Side-chain replacements in a nanobody modelled against a winged helix-turn-helix regulator

The starting design is a 125-residue nanobody that sits against a strand and the adjoining helices of a winged helix-turn-helix transcriptional regulator from Actinomycetes. All structures and outcomes here are computed predictions, untested by experiment.

Target: MELERRISTITPKVLTQRLRQLERDGLVARTYHPEVPPRVEYEITDLGRSLVPLFVTLAEWSVNLDKVEQARRDYDTKHQTRGRRP

Starting design: QVQLVESGGGVVQTGDSLMLSCTVSGHLSSNAATGWFRQTPRKQREFVAAIPREVNISIYGNSVKGRFTVSRDNAKNMVYLRMNSLKPEDTAVYFCAVNQRDLLRLLVEEYVDYWGQGTQVTVSS

In silico complex, binder last:
């Protein structure tokens, strides 16, 4: 649970990537204010908001992807060791 | 535990400005976001605006962009909503809301972790 929470948290980098993806798709509009520090404003449509549960679900599932990858590595290690027998 | 207390609601006239405050007490993660929803009697809560704790980004619903500004003062544990050019359509109960994980989750009512009690804003014709 603690690891899953940390992995599913959207970091600032991922947040920016997701917002730029939404902007490219026309689901948010971005306004940049060249202040110190810079300020960025977004406007989001109802359609854009409707995609948020999809992003959340994918982020939460990605914890399981690490488990799948670990299981694959474990499997490959066992079978690579066997493959060395004469 | 997180507690949210809104203040600054009231009755104003069309075209007026009003500022709402949300006092946030308790522990917030560094990735947490705080924001505002509003509700009229016949609708689901509508997303208004949100700002994360540590990043200088804000996000607004279509109906309020350009008129409303969300801001924060982390030293005072406050989040604000400045509402300009108010219209009768802005009449609603305004709720402060927090998500502990990120800004994107806060955009959707079902992912809100903590709600305030709400403050009434009424805009007269």

Numbering is sequential along each chain and follows no antibody scheme. In CDR2 and the adjacent framework, binder Asn56, Ser58 and Tyr60 pair backbone to backbone with target Val40, Tyr42 and Ile44, extending the target's sheet. Between them, binder Ile57 rests against target Leu19 and Tyr42, and binder Ile59 against target Tyr42 and Ile44. CDR3 covers the helices: its Leu103 and Leu104 meet target Leu15, its Leu107, Val108 and Tyr111 lie across target Val52, Pro53 and Val56, and its Arg105 forms a salt bridge with target Glu60.

Carrying S58G, the binder is predicted to be impaired in binding relative to the starting design, which remains the running best. Glycine keeps the backbone hydrogen bonds to target Val40 and Tyr42, although binder Val108 leaves target Pro53. The local contacts do not explain the loss, but a more flexible strand may cost more to order.

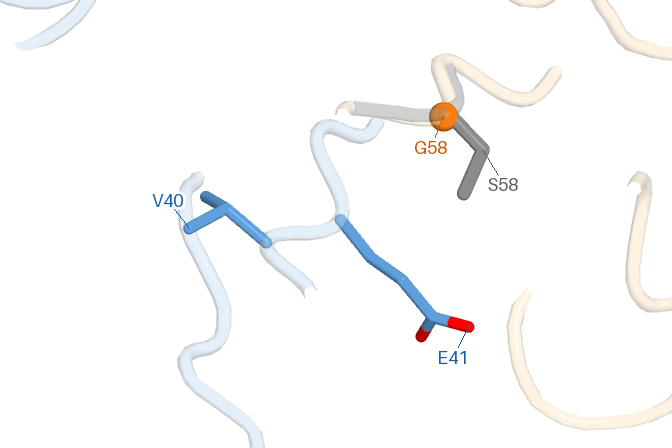
S58G beside target Val40 and Glu41, with the old side chain gray, the new one orange and target residues blue. These views use one predicted model apiece and draw its polar contacts as dashes; the text follows the consensus of the predictions, so the two can differ.

The thing to know about V55I with N56R is that the pair is predicted to strengthen the interaction. Binder Ile55 lies against target Pro12, as valine did. Binder Arg56 keeps the backbone pairing with target Val40, trades a hydrogen bond to the backbone of target Pro38 for one to Pro37, and reaches target Glu35 to form a salt bridge. That bridge plausibly outweighs the nearby positive charge of target Arg39, though neither replacement is tested alone. Both are carried forward as the running best.

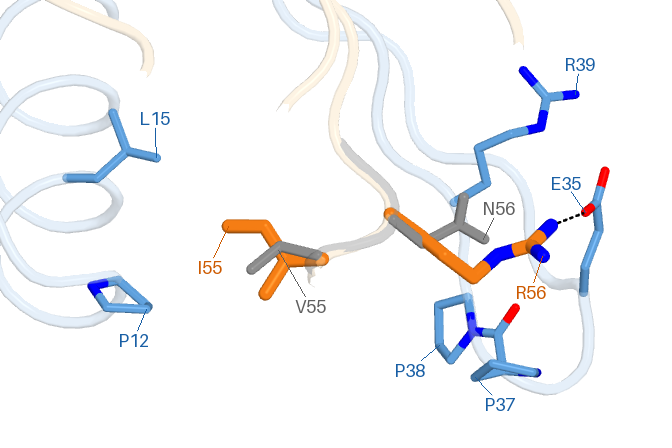
N56R and V55I among target Pro12, Leu15, Glu35, Pro37, Pro38 and Arg39.

The N31L mutant is expected to keep roughly the affinity of the running best. In CDR1, Asn31 only grazes target Thr9 and Pro12, and leucine finds no lasting partner. Elsewhere, binder Pro52 and Ile55 gain contact with target Leu15 while binder Leu104 loses some packing, changes that may offset each other. The replacement is not kept.

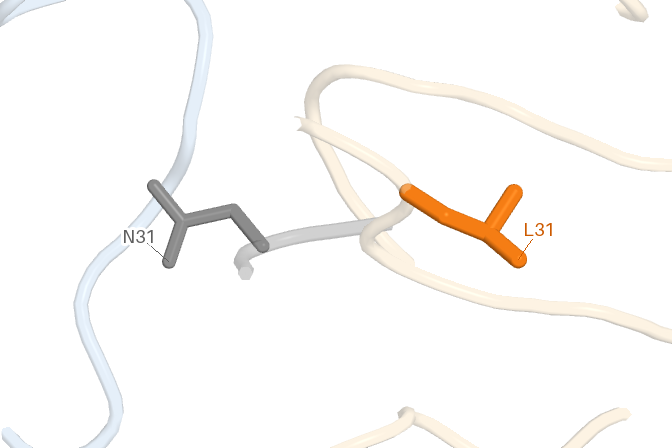
N31L, with the old binder laid onto the new pose and no target residue near enough to draw.

Carrying I57L and R101N, the binder is predicted to attach less firmly than the running best. Binder Leu57 still meets target Leu19 and Tyr42 and adds Val40. In CDR3, Arg101 brushes target Ser8, Thr9, Ile10 and Glu60, whereas asparagine brushes only Ile10. Losing either the strand-favoring branched isoleucine or the arginine's reach and charge could be responsible.

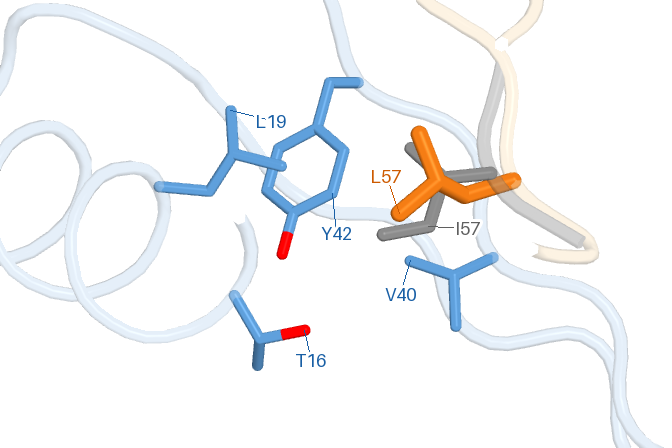
I57L with target Thr16, Leu19, Val40 and Tyr42.

With D102L, modelled binding is greatly impaired in relation to the running best. Binder Asp102 sits against target Ile10, but leucine only skims Ile10 and Leu15, and binder Leu104 loses target Ile10 and Arg18. A hydrophobic neighbor evidently does not guarantee a hydrophobic site. The aspartate may help shape CDR3 or complement the charge of target Arg18.

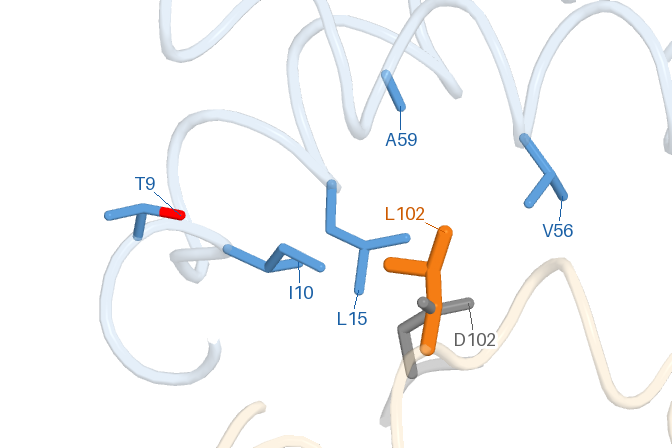
D102L with target Thr9, Ile10, Leu15, Val56 and Ala59.

R56Q with L104V weakens the predicted interaction compared with the running best. Binder Gln56 retains only the backbone pairing with target Val40, giving up the salt bridge to Glu35 and the contacts with Pro37 and Arg39. Binder Leu104 spans target Ile10, Leu15, Arg18 and Phe55, while the shorter valine touches Val52 alone. Either loss could account for the outcome.

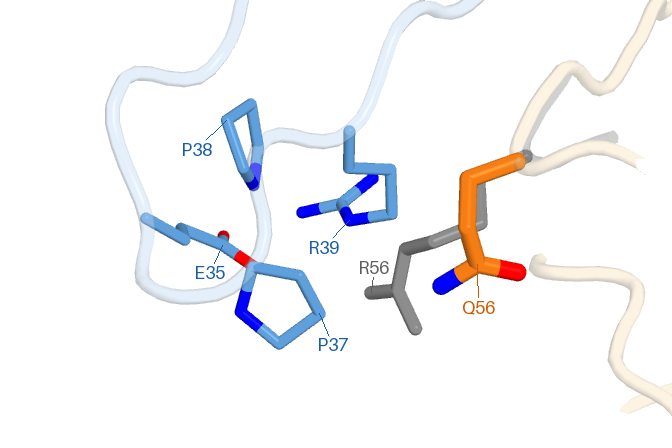
R56Q with target Glu35, Pro37, Pro38 and Arg39.

The D102G mutant is expected to lose affinity relative to the running best. Removing the side chain removes its contact with target Ile10, and binder Leu107 and Tyr111 both lift off target Val52. Together with the leucine result, this suggests that aspartate contributes something of its own, perhaps its charge or support for the loop's shape.

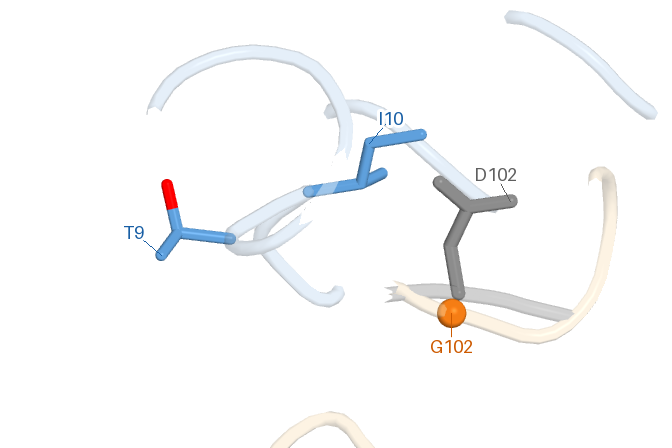
D102G beside target Thr9 and Ile10.

Carrying I55L and I59N, the binder is computed to attach far less firmly than the running best, and it cannot be placed reliably on the target. Beforehand, binder Ile55 touches target Pro12, and binder Ile59 lies against target Tyr42 and Ile44. A polar amide on that hydrophobic strand surface seems the likelier cause, but the replacements are not separated.

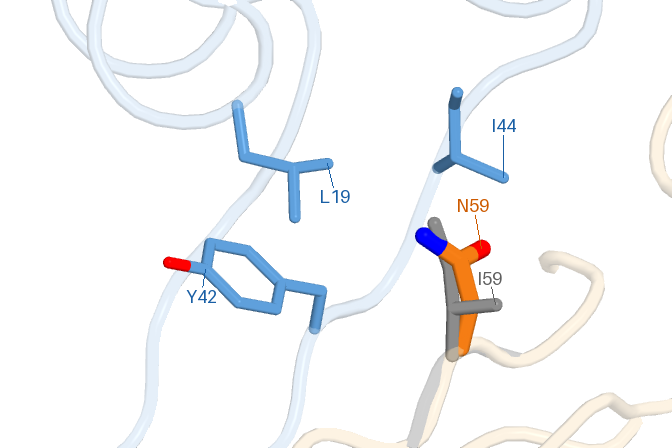
I59N laid onto the earlier design's pose, with target Leu19, Tyr42 and Ile44.

With S58N and L107K, predicted binding is severely impaired against the running best, and no dependable bound arrangement emerges. Binder Ser58 belongs to the paired strand, while binder Leu107 touches target Val52 and hydrogen bonds through its backbone to target Arg49. Lysine would bring a positive charge near both that valine and that arginine, a plausible penalty, although the strand replacement may also contribute.

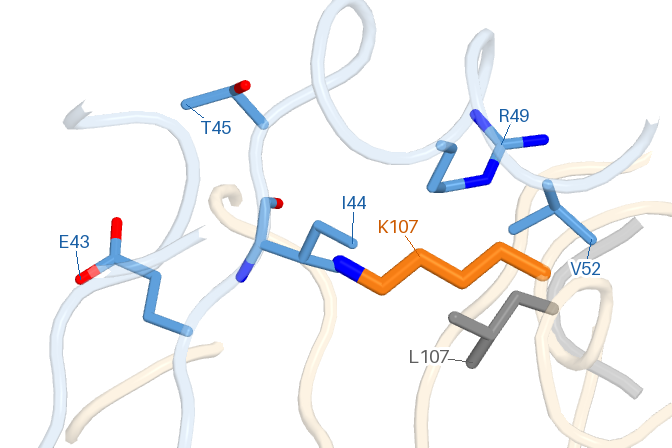
L107K laid onto the earlier design's pose, with target Glu43, Ile44, Thr45, Arg49 and Val52.

The thing to know about R56H with L104K is that it greatly weakens the modelled interaction relative to the running best. The mutant's placement is too uncertain to assign contacts. Histidine, shorter and mostly neutral, is unlikely to reproduce the salt bridge to target Glu35. Lysine would put a charge among target Ile10, Leu15 and Phe55, close to the like charge of Arg18.

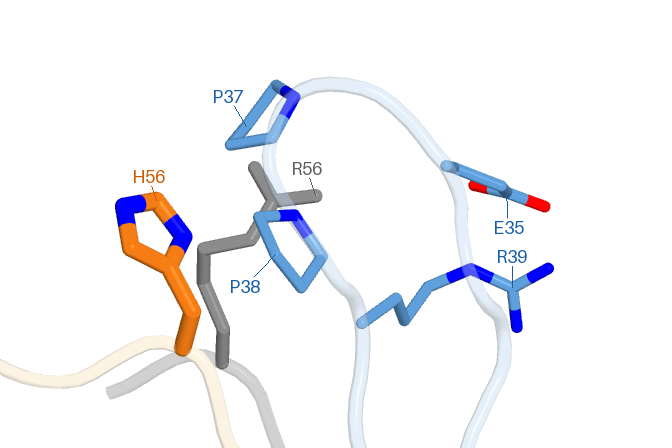
R56H with target Glu35, Pro37, Pro38 and Arg39.

The mutant combining I57Y and S58N is predicted to have less affinity than the running best. Binder Tyr57 keeps target Leu19 and Tyr42, adds Leu15 and Thr16, and hydrogen bonds to Thr16. Binder Asn58, however, stays paired with target Tyr42 while losing Val40. The extra side-chain contacts apparently do not repay a disturbed strand, whichever replacement disturbs it.

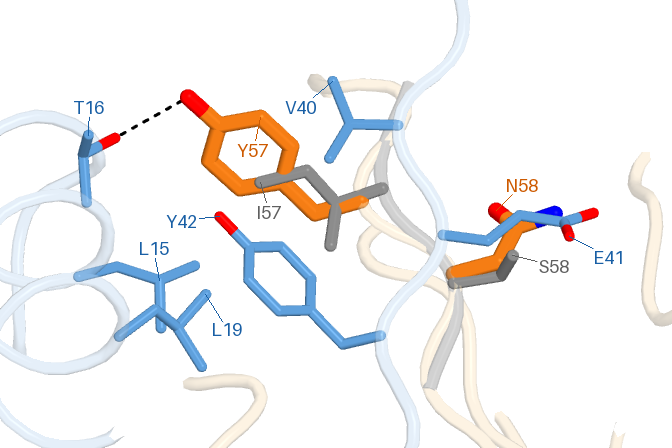
I57Y and S58N with target Leu15, Thr16, Leu19, Val40, Glu41 and Tyr42.

Carrying R105Q and L107S, the binder is expected to attach much less firmly than the running best, and its position on the target is unresolved. Binder Arg105 engages target Ser8, Val56 and Glu60, and glutamine cannot form its salt bridge. Serine would offer target Val52 little of the leucine's nonpolar surface. As with lysine, a polar residue at binder position 107 accompanies a large loss, though again alongside another replacement.

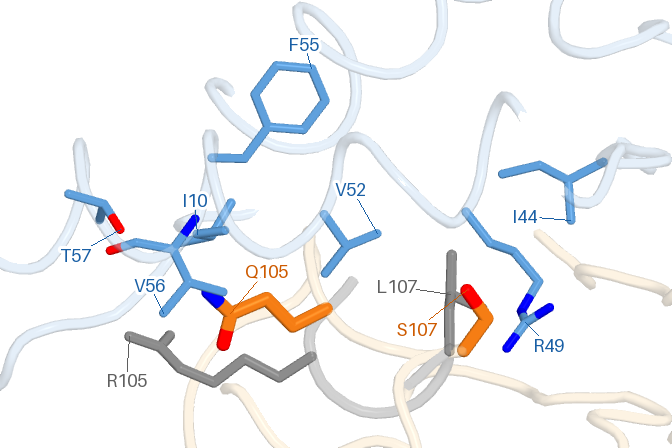
R105Q and L107S laid onto the earlier design's pose, with target Ile10, Ile44, Arg49, Val52, Phe55, Val56 and Thr57.

Carrying L104I, the binder is about unchanged in predicted binding relative to the running best. Isoleucine keeps target Leu15 and exchanges Ile10, Arg18 and Phe55 for Leu19. The site appears to accept a differently branched hydrophobic side chain of the same size. The running best retains leucine.

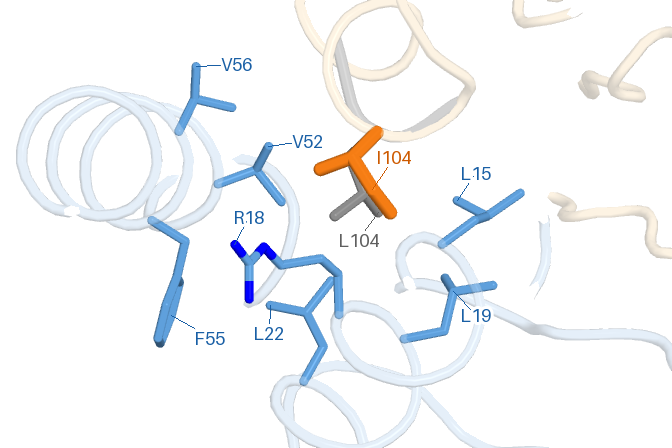
L104I with target Leu15, Arg18, Leu19, Leu22, Val52, Phe55 and Val56.

N31R with L103R greatly weakens the computed interaction in relation to the running best. Binder Arg31 settles against target Thr9 and Ile10, and binder Arg103 keeps the contact with target Leu15 while bonding to the backbone of Ile10. Elsewhere, binder Ile59 loses target Ile44, and binder Leu104 loses target Ile10. The new contacts alone do not explain so large a drop; partly burying a charge against target Leu15 may be costly.

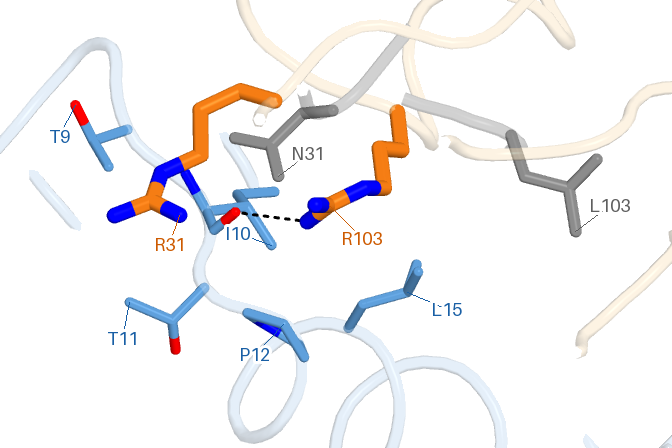
N31R and L103R with target Thr9, Ile10, Thr11, Pro12 and Leu15.

The mutant with R56L and I59T is predicted to lose affinity relative to the running best. Binder Leu56 still rests on target Pro37 and Arg39 but cannot form the salt bridge to Glu35. Binder Thr59 keeps target Tyr42 and Ile44, with a smaller, more polar side chain. The lost charge pair, thinner hydrophobic packing or both may be responsible.

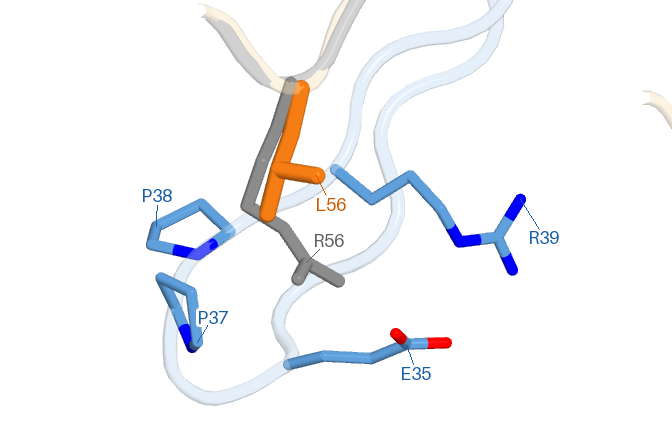
R56L with target Glu35, Pro37, Pro38 and Arg39.

Carrying S58G, now on top of V55I and N56R, the binder is expected to attach far less firmly than the running best. Glycine again pairs with target Val40 and Tyr42, but binder Arg56 loses its own backbone bond to Val40. This fits the idea that glycine loosens the strand around it.

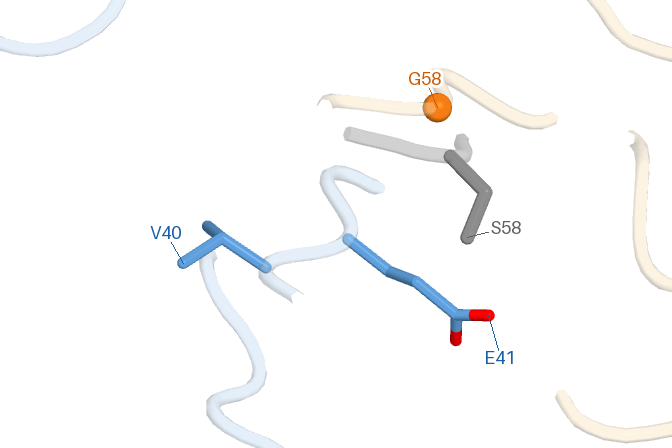
S58G beside target Val40 and Glu41.

With R105S, predicted binding is improved over the running best. Serine gives up the arginine's contacts with target Ser8 and Val56 and replaces the salt bridge to Glu60 with a hydrogen bond. Around it, binder Asn31 gains a hydrogen bond to target Thr9, binder Arg101 forms a salt bridge with target Glu60, and binder Asp102 forms one with target Arg18. The smaller side chain probably lets the loops settle closer. The replacement is carried forward.

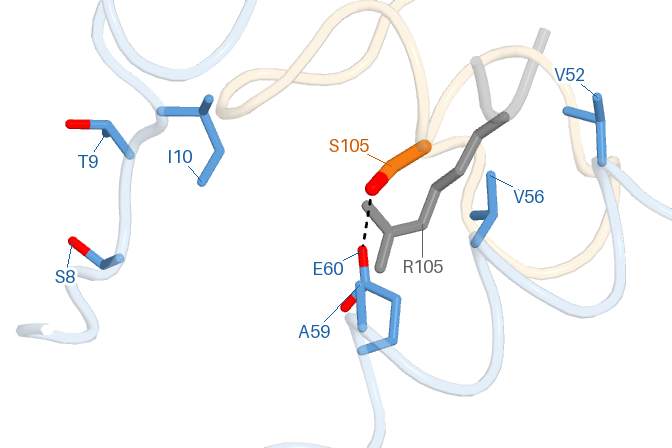
R105S with target Ser8, Thr9, Ile10, Val52, Val56, Ala59 and Glu60.

The best design overall carries V55I, N56R and R105S. It is predicted to bind far better than the starting design, and its interface is modelled with confidence.

Final design: QVQLVESGGGVVQTGDSLMLSCTVSGHLSSNAATGWFRQTPRKQREFVAAIPREIRISIYGNSVKGRFTVSRDNAKNMVYLRMNSLKPEDTAVYFCAVNQRDLLSLLVEEYVDYWGQGTQVTVSS

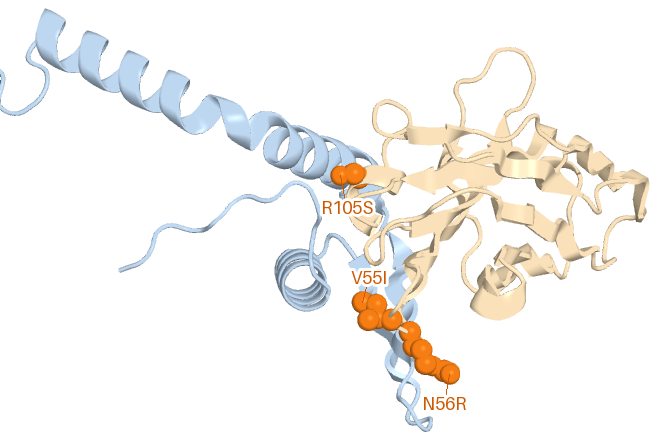
The final complex, with the target pale blue, the binder pale orange and the side chains that differ from the start as orange spheres.

The predictions favor a binder that extends the target's sheet, pairing its positions 56, 58 and 60 with target Val40, Tyr42 and Ile44. Along that strand they favor serine over glycine at 58, isoleucines at 57 and 59 against the hydrophobic surface, and an arginine at 56 that reaches target Glu35, accompanied by isoleucine at 55. In CDR3 they favor arginine at 101, aspartate rather than leucine or glycine at 102, leucine at 103 and 107, leucine or isoleucine at 104, and a small polar serine at 105. They disfavor a loosened strand and polar or charged side chains at binder positions 59, 103, 104 and 107, although the evidence against those side chains comes from paired replacements.